The site on terpredoxin considered here poses a problem of mixed chemistry. Acidic side chains and exposed backbone lie among nonpolar residues on short helices and loops, so a binder has to cover hydrophobic surface without leaving buried polar groups short of partners. The target is an iron–sulfur electron carrier from Pseudomonas, and the binder is a 112-residue nanobody. All structures and binding effects described here are computed, not measured.

Target sequence: MPRVVFIDEQSGEYAVDAQDGQSLMEVATQNGVPGIVAECGGSCVCATCRIEIEDAWVEIVGEANPDENDLLQSTGEPMTAGTRLSCQVFIDPSMDGLIVRVPLPA

Starting nanobody: EVQLVESGGGLVQAGGSLRLSCVASGIINDSIKMAWYRQPPGNERDWVATIASRFLFYADSVKGRFTVSRDNAKNTLYLQMNSLEPEDTATYYCWDQYYPIWGQGTLVTVSS

Predicted structure:
């Protein structure tokens, strides 16, 4: 089982076990990680779904597809190479040890 | 529409080798994560190998025997399978994270 570390700037680190095929949103909500709230039901148009993949993991996670990038850009907020929607990042065995930052609310 | 087409499957004796190919109709490059999965008859789909940028990952059961690689100029992902065992019998699927999309699969049968 891949282990994921969520770093919430307000409440600290959450190291949790994930199952292959789960989205980061599902992993976070099922384990009580604050700051990732599925208010939009996975539609990914709210700030509570947005995460930052740590630089060392960006290449292993892979790029957001064009639809996800369009949604991220539509908010007008600054993006980095690690900016993703948590509902669109799916866990697989290559991600064991993945570090994800939960950004402060805009 | 982007498609992935696997080829190279077939019947091979234990100890033999095969090379699978997966041709993408869209552009692939180093920033796109791709993987091989396999589904043994009557079982769930299992992860085999992943290529993500410069990183290669393998399931323990295939480590040292299988090699994943890709040729971005040909939009092709490869799986070199050596020292094949009957337990490697499965339909092998190519997966592309970016779109995302699965291929249709190519059957590999390893006889004892």
């Amino acid at each position: 089982m891949p282990r994921v570390v969520f770093i919430d700037e307000q409440s600290g680190e959450y190291a949790v076990d994930a199952q292959d095929g789960q989205s980061l949103m599902e992993v976070a909500t099922q384990n009580g990680v604050p700051g990732i709230v599925a208010e939009c039901g996975g539609s990914c148009v709210c700030a509570t779904c947005r995460i930052e993949i740590e630089d060392a993991w960006v290449e292993i996670v892979g790029e957001a597809n064009p639809d996800e990038n369009d949604l991220l850009q539509s908010t007008g907020e600054p993006m980095t190479a690690g900016t993703r929607l948590s509902c669109q990042v799916f866990i697989d065995p290559s991600m064991d040890g993945l570090i994800v930052r939960v950004p402060l609310p805009a | 529409e982007v498609q992935l087409v696997e080829s190279g499957g077939g019947l091979v004796q234990a100890g033999g080798s095969l090379r699978l190919s997966c041709v993408a109709s869209g552009i692939i490059n180093d920033s796109i994560k791709m993987a091989w999965y396999r589904q043994p008859p009557g079982n769930e789909r299992d992860w085999v190998a992943t290529i993500a940028s410069r990183f290669l990952f393998y399931a323990d059961s295939v480590k040292g025997r299988f090699t994943v690689s890709r040729d971005n100029a040909k939009n092709t992902l490869y799986l070199q399978m050596n020292s094949l065992e009957p337990e490697d019998t499965a339909t092998y699927y190519c997966w592309d994270q970016y779109y995302p999309i699965w291929g249709q699969g190519t059957l590999v049968t390893v006889s004892s």

Residues are numbered sequentially along each chain, without an antibody numbering scheme. In the starting model, the binder's CDR1 meets target Glu63 and Asp92, CDR2 lies over Glu59 and Ile60, and CDR3 follows the stretch from Gly62 to Pro66. Every edit is to the binder, and each mutant is made from and compared with the incumbent, the best design up to that point.

The first mutant is S53N/Y98N. Binder Ser53, in CDR2, hydrogen-bonds to target Glu59, while Tyr98, in CDR3, lies along target residues Glu63 to Pro66 and makes a backbone hydrogen bond to Asn65. Predicted binding is far weaker, and the starting design stays. No reliable pose emerges. Losing the broad aromatic surface is a plausible cause, though the edit at 53 may also contribute.

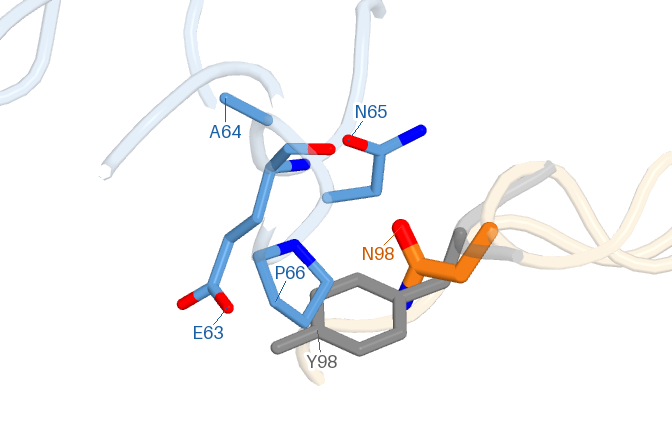
Y98N laid onto the earlier design's pose beside target Glu63 to Pro66, with the old side chain gray, the new one orange and target residues blue. Throughout, dashed lines are the polar contacts of just the one model drawn; the text follows the consensus of the predictions, so the two can differ.

K33R alters a CDR1 lysine that forms a salt bridge with target Asp92 and hydrogen-bonds to Ser94 and the Ile60 backbone. The edit is predicted to strengthen binding and is carried forward. Arginine keeps all three interactions and also reaches target Met95, perhaps because its guanidinium group is broader. Elsewhere, binder Trp47 and Thr50 gain contacts with Asp92 and Ser31 gains a backbone hydrogen bond with Glu63, while Gln97 loses its hold on Gly62 and Glu63.

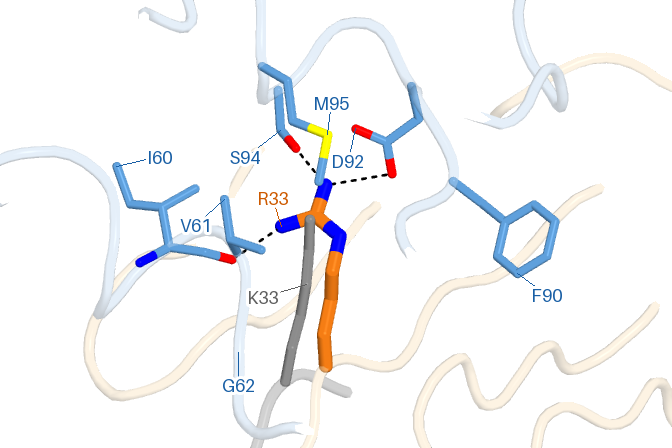
K33R among target Ile60, Asp92, Ser94 and Met95.

In A52V/Q97Y, the CDR2 alanine rests on target Ile60, and the CDR3 glutamine only grazes a patch that includes Gln88 and Phe90. This mutant scores above the incumbent and replaces it. Val52 still contacts Ile60, while Tyr97 lies against target Phe90 and Asp92 and hydrogen-bonds to the latter. A ring bearing a hydroxyl seems well matched to neighbouring aromatic and acidic residues, although valine may share the credit.

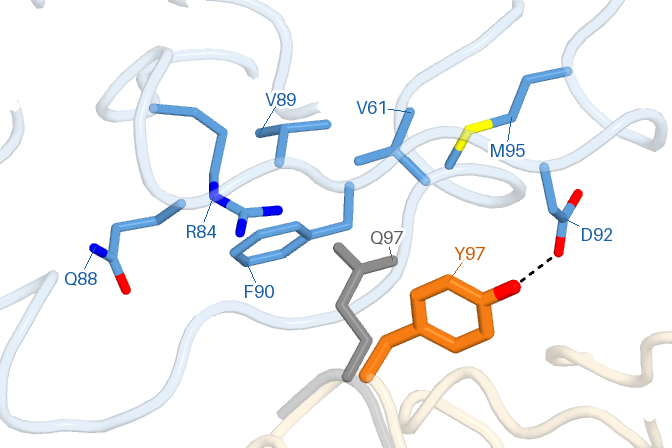
Q97Y near target Gln88, Phe90 and Asp92.

S31Q/R33N changes two CDR1 residues. Ser31 shares a backbone hydrogen bond with target Glu63, and Arg33 engages Asp92, Ser94 and Met95. The mutant is expected to be a much weaker binder and is set aside. It cannot be placed on the target with confidence. Asparagine is too short and has no charge to replace the salt bridge, a likely cost that cannot be separated from the effect of glutamine.

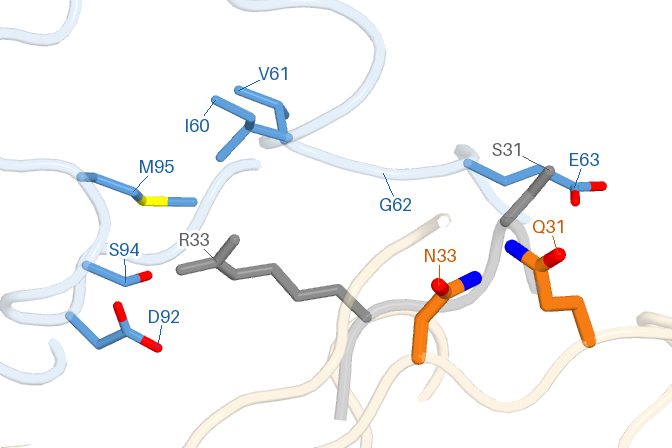
R33N and S31Q laid onto the earlier design's pose near target Glu63, Asp92, Ser94 and Met95.

R33K exchanges that same arginine, with its contacts to target Asp92, Ser94 and Met95, for the original lysine. Predicted binding is stronger, so the incumbent now carries only A52V/Q97Y. Lysine gives up Met95, keeps the other two partners and restores a hydrogen bond to the Ile60 backbone that arginine no longer makes in this background. The preferred cation thus appears to depend on its surroundings, possibly because Tyr97 now also binds Asp92.

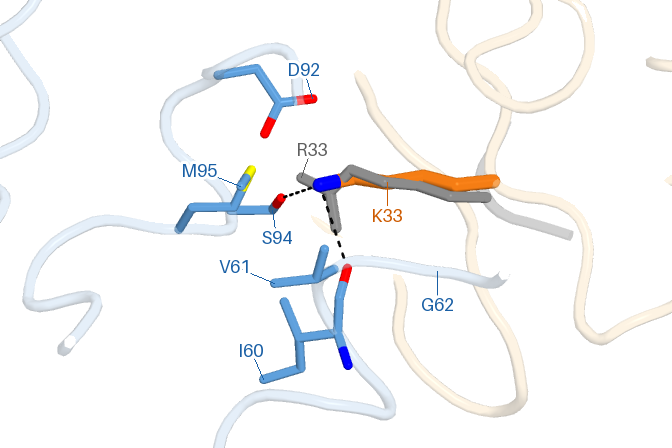
R33K beside target Ile60, Asp92, Ser94 and Met95.

F55I/Y99N replaces a CDR2 phenylalanine that covers target Glu59 and Ile60, and a CDR3 tyrosine whose backbone hydrogen-bonds to Asn65. Together the edits are predicted to weaken binding, and neither is kept. Both new residues make only glancing contact, and binder Arg54 loses its salt bridge with Glu59. The phenyl ring may help to seat this part of CDR2.

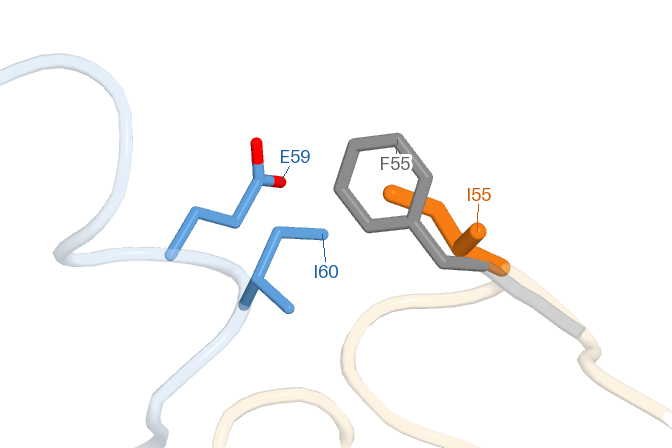
F55I beside target Glu59 and Ile60.

In F57Y/P100I, the CDR2 phenylalanine touches target Ile60 and Ser94, and the CDR3 proline touches Phe90. The pair scores above the incumbent, and both edits are retained. Ile100 contacts target Gln88 as well as Phe90, whereas Tyr57 keeps only Ser94, and binder Tyr99 loses its backbone bond to Asn65. Fuller nonpolar packing at 100 is a reasonable explanation, but this mutant does not isolate it.

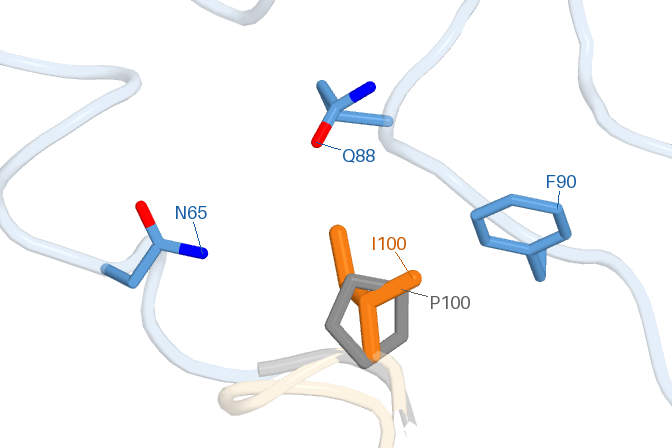
P100I near target Asn65, Gln88 and Phe90.

I100A shortens the side chain that now lies on target Gln88 and Phe90. The mutant is expected to bind far more weakly, and isoleucine stays. The model yields no dependable complex. Since this edit stands alone, it suggests that the patch needs more nonpolar surface than a methyl group offers.

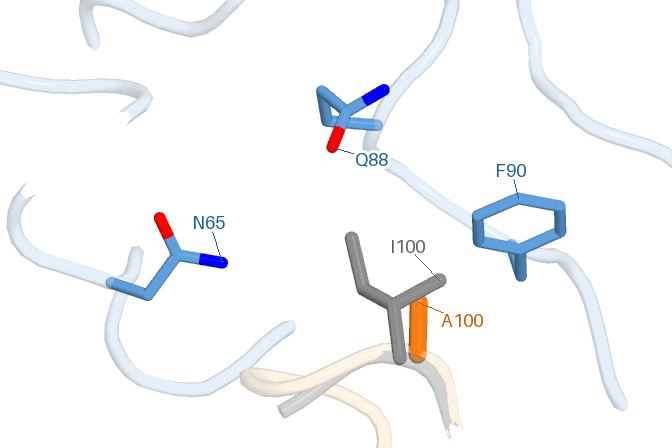
I100A laid onto the earlier design's pose near target Gln88 and Phe90.

K33R/F55Y changes the lysine bound to target Ile60, Asp92 and Ser94, along with the ring over Glu59 and Ile60. Predicted binding is much weaker, leaving the incumbent in place. Arg33 keeps the lysine's partners and adds Met95, but Tyr55 finds no stable contact. Binder Ser31 also loses its hydrogen bonds to Glu63, and Thr50 leaves Ser94. The added hydroxyl may displace the ring, although arginine has already scored below lysine in a similar background.

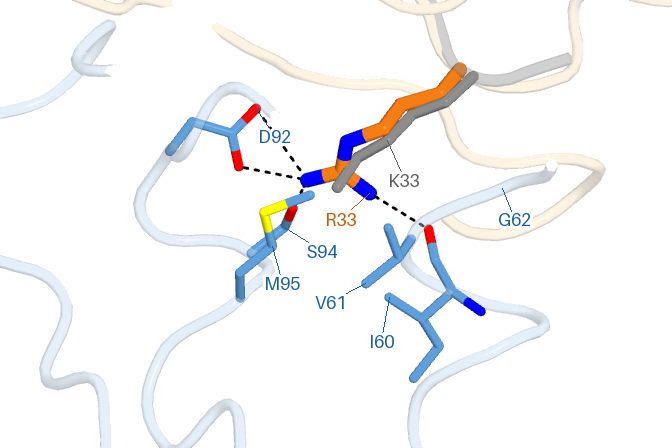
K33R among target Ile60, Asp92, Ser94 and Met95.

Y57F/Y97N alters one tyrosine resting on target Ser94 and another that contacts Phe90 and hydrogen-bonds to Asp92. The mutant scores far below the incumbent and is dropped. Phe57 regains Ile60, but Asn97 merely brushes Val61 and Phe90. Three other binder contacts disappear: Trp47 with Asp92, Trp95 with Phe90, and Ile100 with Gln88. Because earlier incumbents tolerate Phe57, the likelier cause is loss of the ring at 97, which may support its neighbours.

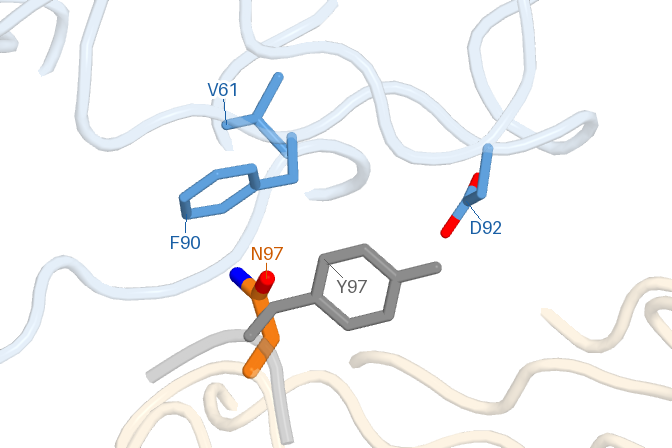
Y97N near target Val61, Phe90 and Asp92.

S31T/Y98W enlarges the serine that hydrogen-bonds to target Glu63 through both backbone and side chain, and the tyrosine spanning Glu63 to Pro66. These edits are predicted to weaken binding greatly and are not adopted. No credible binding pose results. Both residues meet Glu63, so extra bulk at either could crowd the same loop.

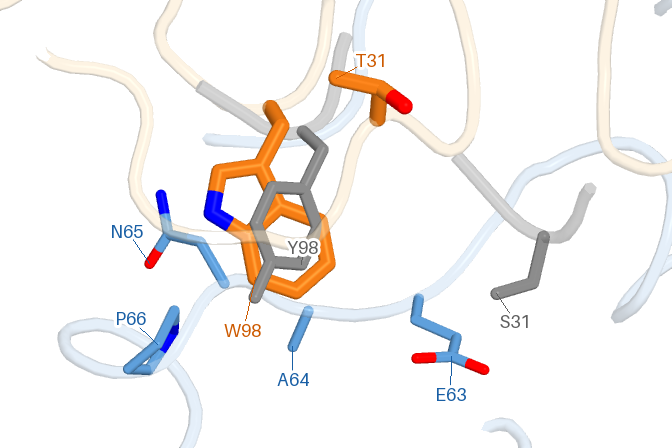
Y98W and S31T beside target Glu63, Ala64, Asn65 and Pro66.

Y98F/I100V removes a hydroxyl from the ring along target Glu63 to Pro66 and one carbon from the side chain on Gln88 and Phe90. Predicted binding is far weaker, and the incumbent stands. Phe98 reproduces the tyrosine's contacts, but Val100 no longer reaches Gln88, and binder Thr50 loses Ser94. The shorter side chain at 100 may matter, as alanine suggests, yet the contacts do not account for so large a drop.

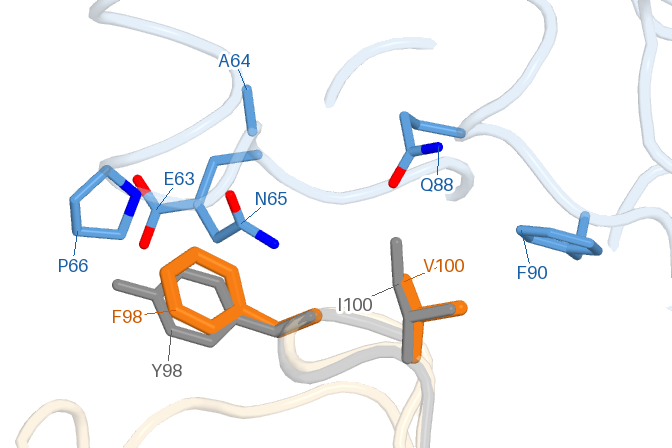
Y98F and I100V near target Glu63 to Pro66, Gln88 and Phe90.

W95E replaces a tryptophan at the base of CDR3 that lies against target Phe90. This mutant is expected to be a far weaker binder, so tryptophan remains. Its position on the target is left uncertain. A carboxylate probably suits neither the phenyl ring nor the acidic surroundings, and the indole may also brace CDR3.

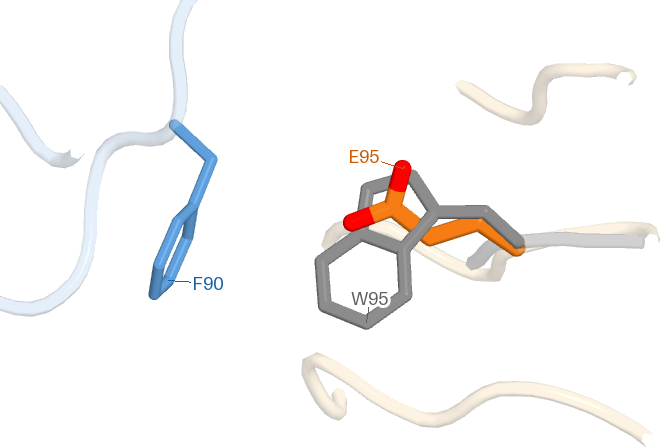
W95E laid onto the earlier design's pose beside target Phe90.

I32M changes a CDR1 residue in only marginal contact with target Glu63. Predicted binding is essentially unchanged, and the incumbent is kept. Methionine is just as peripheral, which probably explains the indifference.

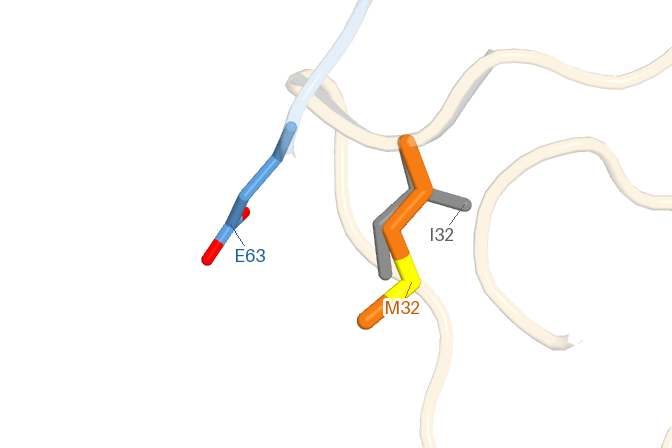
I32M near target Glu63.

F55I/Y57M replaces two CDR2 rings, one over target Glu59 and Ile60 and the other on Ser94. The mutant scores far below the incumbent and is discarded. Both new side chains keep those partners, but binder Arg54 again loses its salt bridge with Glu59. That loss accompanies both mutants containing F55I, suggesting that phenylalanine helps position the arginine, though the contribution of Met57 is unresolved.

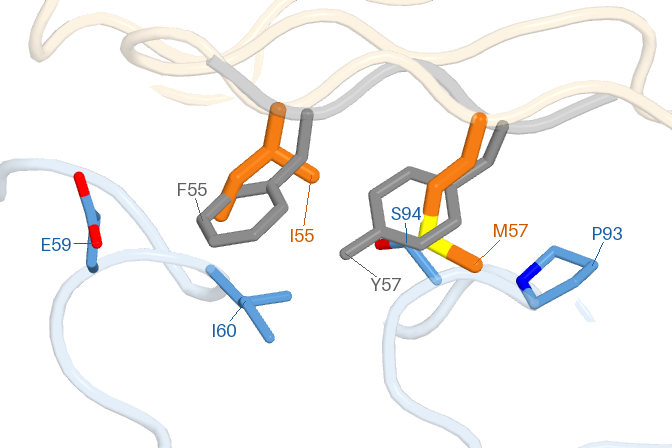
F55I and Y57M near target Glu59, Ile60, Pro93 and Ser94.

S31H/Y98H puts histidine in place of the serine bonded to target Glu63 and the tyrosine along Glu63 to Pro66. The mutant is predicted to bind more weakly and is not retained. His31 keeps the backbone bond and packing with Glu63 but loses the side-chain hydrogen bond. His98 gains a bond to the Glu63 backbone yet no longer reaches Pro66. Either loss could outweigh that gain.

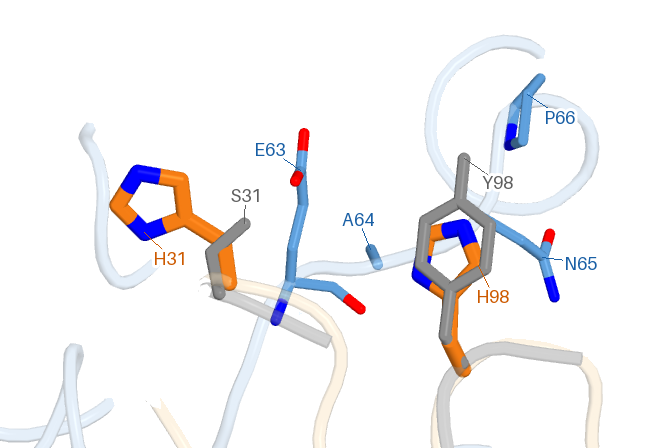
Y98H and S31H beside target Glu63, Ala64, Asn65 and Pro66.

The best design overall is therefore A52V/F57Y/Q97Y/P100I. Its interface is modelled with confidence, and its predicted binding is far stronger than that of the starting nanobody.

Final nanobody: EVQLVESGGGLVQAGGSLRLSCVASGIINDSIKMAWYRQPPGNERDWVATIVSRFLYYADSVKGRFTVSRDNAKNTLYLQMNSLEPEDTATYYCWDYYYIIWGQGTLVTVSS

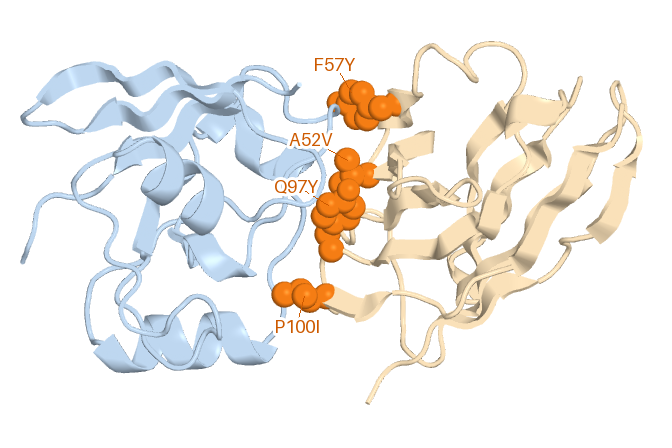
The whole final complex, with the target pale blue, the binder pale orange and side chains that differ from the start as orange spheres.

The predictions favor a binder that surrounds target Phe90 with substantial hydrophobic side chains and gives the nearby carboxylates polar partners. Binder Trp95 and Ile100 have the most direct support, since single edits to glutamate and alanine respectively cause large predicted losses. Tyr97 joins that cluster to target Asp92, which also pairs with a cation at binder position 33, preferably lysine in this setting, and contacts framework Trp47 and CDR2 Thr50.

The remaining preferences rest on paired edits and are less certain. Over target Glu59 and Ile60, they point to phenylalanine at binder position 55, flanked by hydrogen-bonding Ser53, cationic Arg54 and compact, nonpolar Val52. An aromatic ring at 57 suits target Ser94, while the Glu63 to Pro66 stretch is best served by a small hydroxyl-bearing residue at 31 and tyrosine at 98. Position 32 tolerates methionine. The changes to avoid are shrinking or charging the side chains around Phe90, removing the positive charge facing Asp92, and assuming that a conservative substitution is harmless at a closely packed position.